Interviewer: This site mixes greasy side chains with acidic ones, so a binder must cover hydrocarbon without stranding charges. The target is a DUF6894 domain-containing protein from Methylobacterium, and the binder is an 89-residue minibinder.

Target: MPYFYFHLRTPSGLNQDEAGSEFASLEAAYLDAFDAIGTMTVDLMRQKANPWQYGFQITDAAGKTMLDLPFAEYLGRGRRSMLPPTSVDMQRIADELRGRRDAAAQALMRSHALQTALREQGAALQETLAETRRLLSEASRGLAAFRPMRTGSTA

Starting binder: SRRELKREIKKIVKEIVEGVRKLKHKDDDDEEEVEKKIKRALRRLKKVLKKAGSELGVEMVEEILSMPISQYGPMVHHLKLYIQLIISQ

Computed backbone of the complex, before any changes:
């Protein structure tokens, strides 16, 4: 699977992702970055930072920019006026953002719960397979002990 | 001191990401030792994140530690992305 690098644009500069992460496609990398932005945006707003000043620059291993994903894309505000918002605009934006955050949190929780359930089913299957193999190994040792005795080569 | 914390956080996260990547290559003799190293690094990271005042970072590390090692990959990726934010501030 190809590696994608998620460099973070900030007011103080580009914070590089030195390690990268594997994804099957650019689309998969984009969707995963979109999911991460939600949590990061909430944290930024709690610290009274401006999420509009942040974004991901997603590159390949050669450093070629494949996608630029501003945090504003998550908020749906990329085409808004550069004029400062009114107090009414700020309250409406806060309410909309709260609604989007709650919906994203619910979707993330459902996704996480499904992934956890799938992982638990996979782990339970692995345990069952391991136990089955242990039982088969024990049965094979038991049969081997009988085979030497049964063939009458006991002395 | 804050710069030292950020540098330590960056170093520990690199260790964790590299450890998780090594697990994907499935070396049976090394897997238990790599897992131990990852968990030790996560516990170190939790301590440093507490010193840095990152409650969300501590919660993310605790969630990872509560999961089976086979499920660390996606969570460590998101932790890595969040850490880029912490060290940029």
């Amino acid at each position: 699977m190809p590696y994608f690098y998620f460099h973070l644009r900030t007011p103080s500069g580009l914070n590089q992702d030195e390690a990268g992460s594997e994804f099957a496609s650019l689309e998969a990398a984009y969707l995963d970055a979109f999911d991460a932005i939600g949590t990061m945006t909430v944290d930024l707003m709690r610290q009274k930072a401006n999420p509009w000043q942040y974004g991901f620059q997603i590159t390949d291993a050669a450093g070629k920019t494949m996608l630029d994903l501003p945090f504003a894309e998550y908020l749906g505000r990329g085409r808004r006026s550069m004029l400062p918002p009114t107090s009414v605009d700020m309250q409406r934006i806060a309410d909309e953002l709260r609604g989007r955050r709650d919906a994203a949190a619910q979707a993330l929780m459902r996704s996480h719960a499904l992934q956890t359930a799938l992982r638990e089913q996979g782990a339970a299957l692995q345990e069952t397979l391991a136990e089955t193999r242990r039982l088969l190994s024990e049965a094979s040792r038991g049969l081997a002990a009988f085979r030497p005795m049964r063939t009458g080569s006991t002395a | 001191s804050r710069r030292e914390l950020k540098r330590e956080i960056k170093k520990i996260v690199k260790e964790i990401v590299e450890g998780v990547r090594k697990l994907k290559h499935k070396d049976d003799d090394d897997e238990e030792e790599v897992e131990k190293k990852i968990k030790r690094a996560l516990r170190r990271l939790k301590k440093v994140l507490k010193k840095a005042g990152s409650e969300l970072g501590v919660e993310m590390v605790e969630e990872i530690l509560s999961m089976p090692i086979s499920q660390y990959g996606p969570m460590v990726h998101h932790l890595k992305l969040y850490i880029q934010l912490i060290i940029s501030q």

How do they meet?

Designer: Every structure and outcome here is a model's prediction, not an assay measurement. Binder helix 4 lies across the target's strands and a helix, with helices 1 and 3 adding contacts.

Interviewer: What do K10S and L81Q do?

Designer: They are predicted to be highly damaging. Binder Lys10, in helix 1, only grazes the target, whereas Leu81, in helix 4, rests against target Phe6 and Phe56. Losing that packing may matter, but the variant has no reliable pose to inspect.

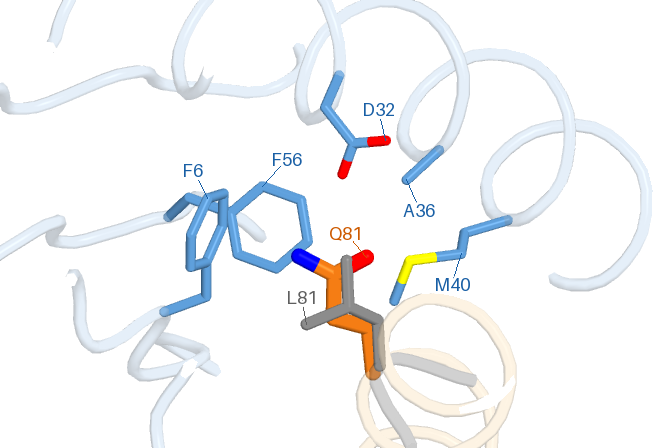
L81Q near target Phe6 and Phe56, with the old side chain gray, the new one orange and target residues blue. Here and below, any dashes link polar atoms that lie close in one sampled model; the text goes by what most predictions agree on, which may be fewer bonds.

Interviewer: And R21F, E63I, L81M and S88N?

Designer: The modelled interface deteriorates sharply. In binder helix 1, phenylalanine cannot reproduce Arg21's hydrogen bonds to target Tyr3 and the Ala19 and Gly20 backbone. Binder Ser88, in helix 4, touches target Thr10, while Glu63, in helix 3, has no lasting partner. With the pose uncertain, the cause stays open.

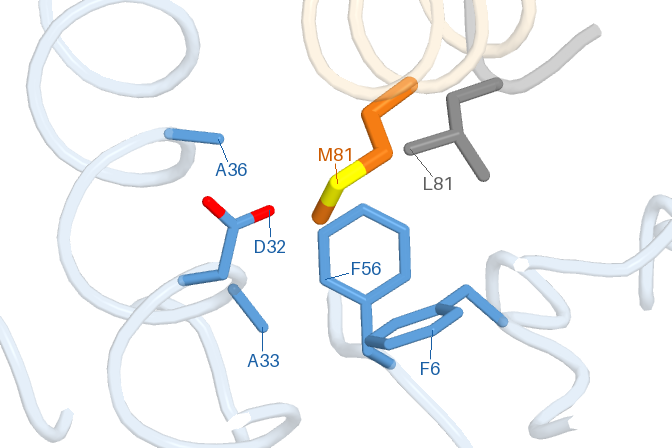
L81M beside target Phe6, Ala36 and Phe56.

Interviewer: How about K24Q with Q71Y?

Designer: A predicted loss. Binder Lys24, in helix 1, forms a salt bridge with target Glu22, and neutral glutamine drops it. That is the likelier cause, since binder position 71 makes no steady contact either way.

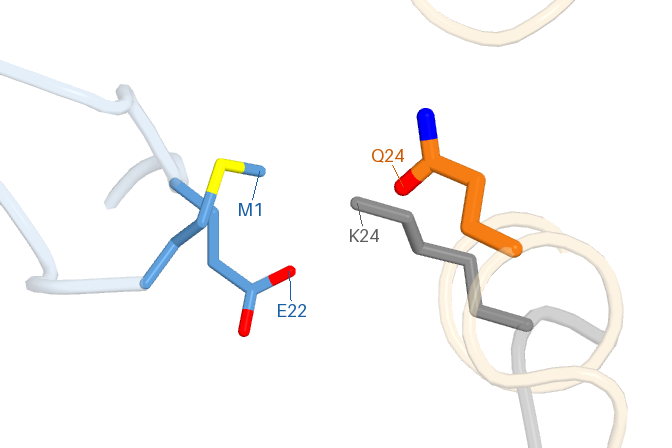
K24Q near target Met1 and Glu22.

Interviewer: V17S and S88E?

Designer: They are expected to reduce affinity greatly. Binder position 17 just brushes target Ala19 before and after. Glu88 gains hydrogen bonds to target Thr10 and Ser12, but binder Arg21 loses target Gly20, and binder Leu56 leaves target Thr39 and Asp43. Local gains may come at a distant cost.

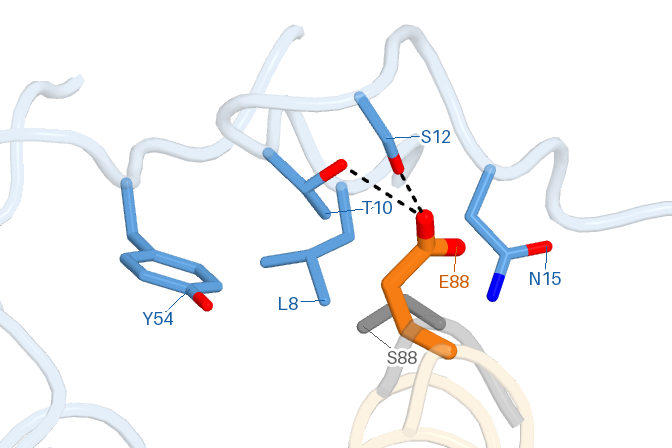
S88E beside target Thr10 and Ser12.

Interviewer: What follows from L56G, Y82F, I87M and Q89E?

Designer: The variant is predicted to destabilize the complex. Binder Gly56, in helix 3, gives up leucine's packing, and Met87 loosens contact with target Asn15. Binder Phe82 trades a hydrogen bond to target Asp43 for wider packing, while terminal Glu89 brings like charge near that aspartate. A new salt bridge from binder Glu59 to target Arg46 apparently cannot compensate.

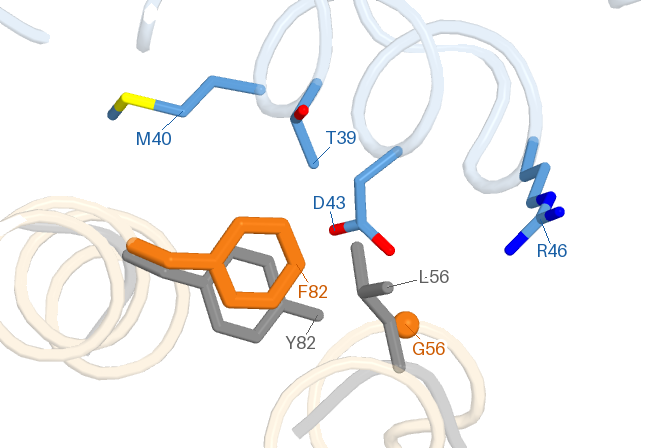
Y82F and L56G near target Thr39, Met40, Asp43 and Arg46.

Interviewer: R21K with I87Q?

Designer: The modelled interface deteriorates. Binder Lys21 still packs against target Tyr3 and bonds to Ala19, but loses the hydrogen bonds to Tyr3 and Gly20, perhaps for want of arginine's branched tip. Binder Gln87 also largely lets go of target Asn15.

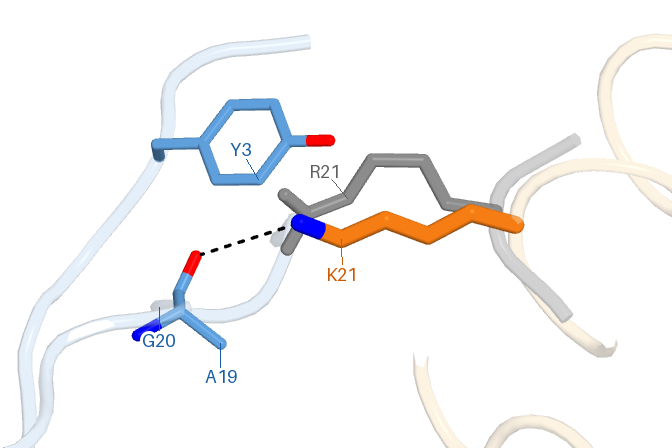
R21K beside target Tyr3, Ala19 and Gly20.

Interviewer: Take R21F, P74E, L81P and Q84I.

Designer: A large predicted loss, with no dependable pose. Binder Pro74 has no steady contact, but proline at 81 could disrupt helix 4. Nearby, isoleucine lacks the amide with which binder Gln84 bonds to the backbone of target Phe6 and Asn15.

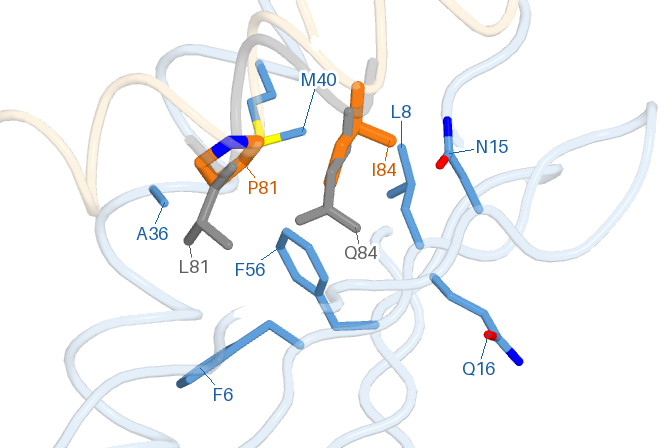
Q84I and L81P laid onto the earlier design's pose, near target Phe6, Asn15 and Phe56.

Interviewer: And K10N, P74F, L81Q and S88L?

Designer: These are predicted to destabilize the complex severely, and the binder finds no clear placement. Glutamine again replaces the leucine facing target Phe6 and Phe56, which is suggestive but not isolated. The starting design remains the current lead.

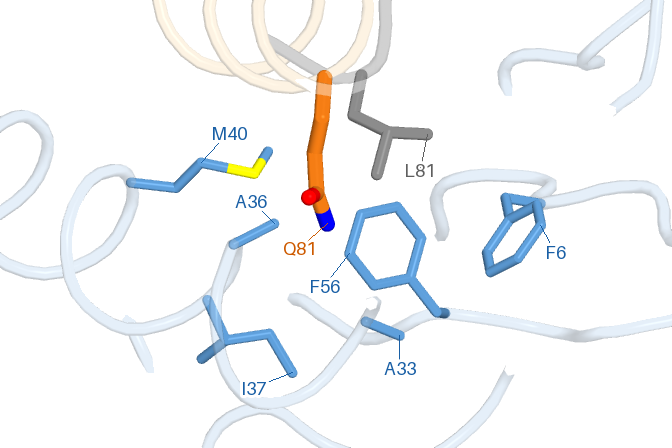
L81Q laid onto the earlier design's pose, near target Phe6, Ala36 and Phe56.

Interviewer: What about L56I, H78Q, Y82F and Q84M?

Designer: They are predicted to be advantageous, and all carry into the current lead. In binder helix 4, Gln78 keeps histidine's hydrogen bond to target Asp32 and adds backbone bonds to Asp32 and Ala36. Binder Met84 gives up glutamine's side-chain bonds but lies along target His7, Leu8, Asn15 and Asp17. Binder Phe82 packs against target Thr39 and Asp43, and Ile56 retains Asp43. A closer fit may explain the gain, though no edit earns sole credit.

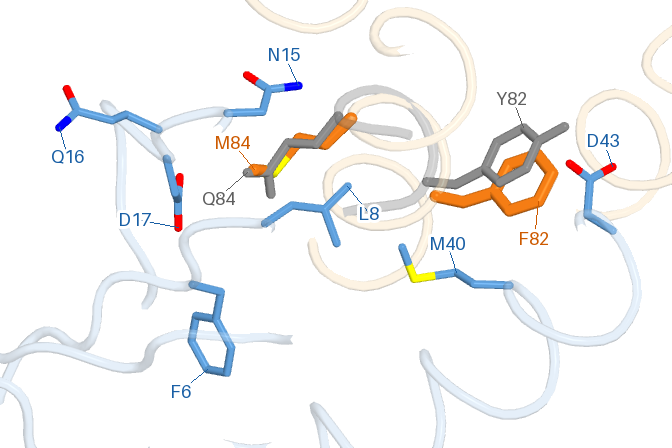
Q84M and Y82F near target Leu8, Asn15, Asp17 and Asp43.

Interviewer: From there, H25K, H77F, Q78I and S88Y?

Designer: The modelled interface deteriorates badly. In binder helix 4, Phe77 keeps histidine's packing but cannot hydrogen-bond to target Ser21 or Asp32, and Ile78 disengages. Binder Lys25 loses a faint contact, while Tyr88 settles against target Thr10 and Asn15. Leaving target Asp32 without these polar partners is plausibly costly, and the salt bridge to target Glu22 also disappears.

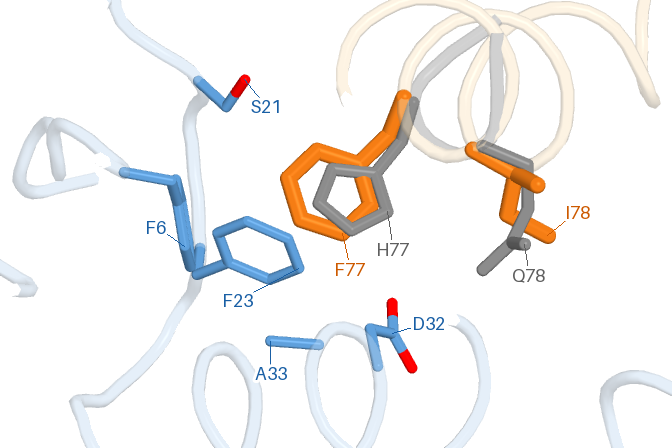
H77F and Q78I near target Ser21, Phe23 and Asp32, with the old binder laid onto the new pose.

Interviewer: R21Y, H77Q, Q78E and L81F?

Designer: They are expected to reduce affinity substantially. Binder Tyr21 packs but loses arginine's hydrogen bonds, while Gln77 keeps histidine's bonds but loses its packing. Binder Phe81 additionally reaches target Met40. Binder Glu78 no longer engages target Asp32, possibly through charge repulsion.

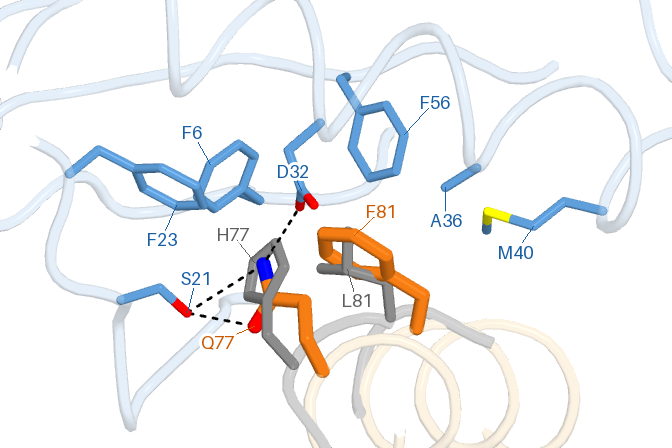
L81F and H77Q near target Phe6, Ser21, Asp32 and Met40.

Interviewer: How do R21Y, K24R, H25A and K80A fare?

Designer: They are predicted to be very damaging, leaving no trustworthy pose. Binder Arg24 preserves charge and His25 has little contact to lose. However, Arg21's bonding tip goes, as does helix 4's Lys80, which forms a salt bridge with target Asp17 and bonds to Gly20 and Ser21. Either loss could contribute.

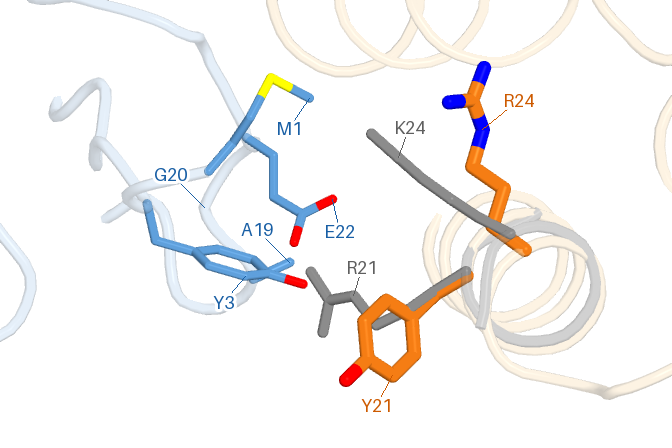
K24R and R21Y laid onto the earlier design's pose, near target Tyr3, Gly20 and Glu22.

Interviewer: S88Y with Q89M?

Designer: A predicted loss. Binder Tyr88 replaces serine's glancing contacts with hydrogen bonds to target Thr10 and Ser12 and packing that extends to Tyr54. Binder Met89 swaps a hydrogen bond to target Gln47 for packing against it and Leu44. These richer contacts do not explain the outcome.

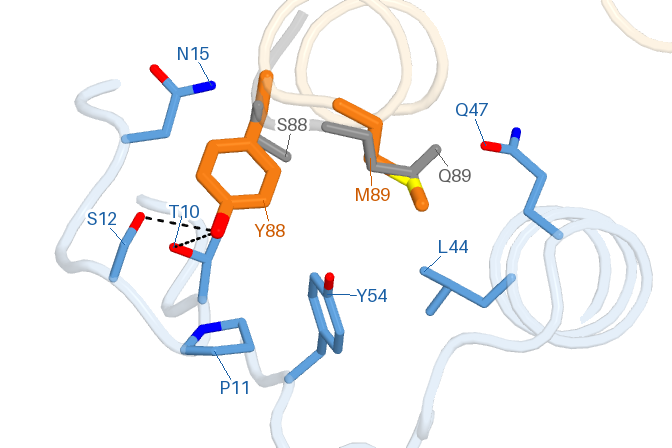
S88Y and Q89M near target Thr10, Ser12, Leu44 and Gln47.

Interviewer: H77R and L81K?

Designer: The modelled interface improves, and this variant becomes the current lead. Binder Arg77 and Lys81 both form salt bridges with target Asp32, although hydrogen bonds to target Ser21 are lost. Lysine keeps leucine's packing against target Phe6, Ala36 and Phe56. Its long hydrocarbon stem probably covers that patch while its tip supplies a charge that glutamine lacks, but the two edits are never separated.

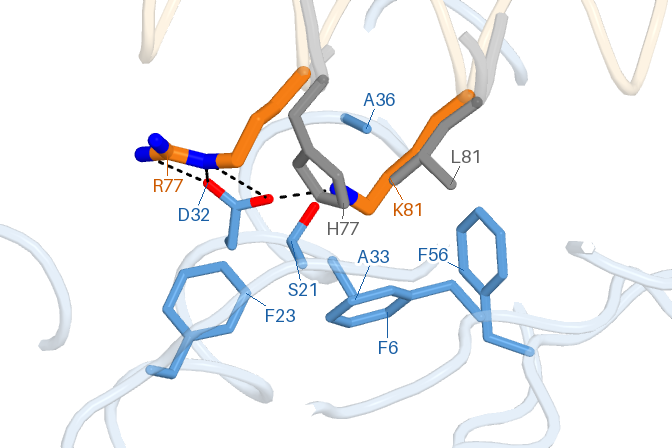
L81K and H77R near target Phe6, Phe23, Asp32 and Phe56.

Interviewer: And R77Y, Q78K, L85M and Q89N?

Designer: A steep predicted loss. Binder Tyr77 bonds to the backbone of target Glu22 but forfeits the Asp32 salt bridge, and Lys78 loses glutamine's backbone bonds. In the same binder helix, Met85 keeps most of leucine's packing but misses target Tyr54, while position 89 stays marginal. Weaker engagement around target Asp32 seems the likeliest cause.

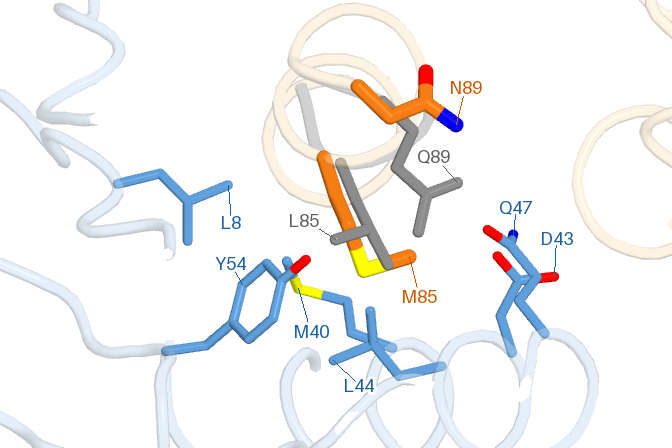
L85M and Q89N near target Leu8, Leu44, Gln47 and Tyr54.

Interviewer: Which design comes out best overall?

Designer: The one carrying L56I, H77R, H78Q, L81K, Y82F and Q84M. It has a confidently modelled interface and a predicted gain over the start.

Final binder: SRRELKREIKKIVKEIVEGVRKLKHKDDDDEEEVEKKIKRALRRLKKVLKKAGSEIGVEMVEEILSMPISQYGPMVRQLKKFIMLIISQ

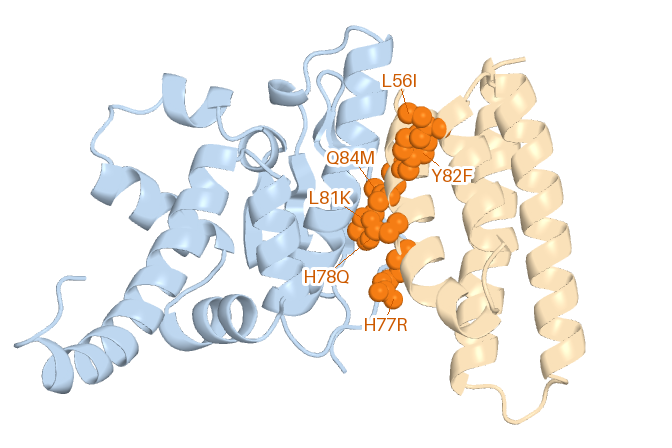
The final complex, with the target pale blue, the binder pale orange and side chains that differ from the start as orange spheres.

Interviewer: So what does this target want from a binder?

Designer: The predictions favor long, positive side chains at binder positions 77 and 81, packing against the target's aromatic rings while reaching Asp32, with glutamine at 78 bonding to the backbone. Binder Lys24 and Lys80 pair with target Glu22 and Asp17. Hydrophobic binder residues Ile56, Phe82, Met84 and Leu85 cover the surface around target Leu8, Met40 and Asp43.

Most evidence comes from combined edits, so the cautions are tentative. The predictions disfavor acids near target Asp32 or Asp43, proline at binder position 81, replacing binder Arg21 even though it has no steady contact in the final model, and enlarging binder Ser88 merely to add contacts.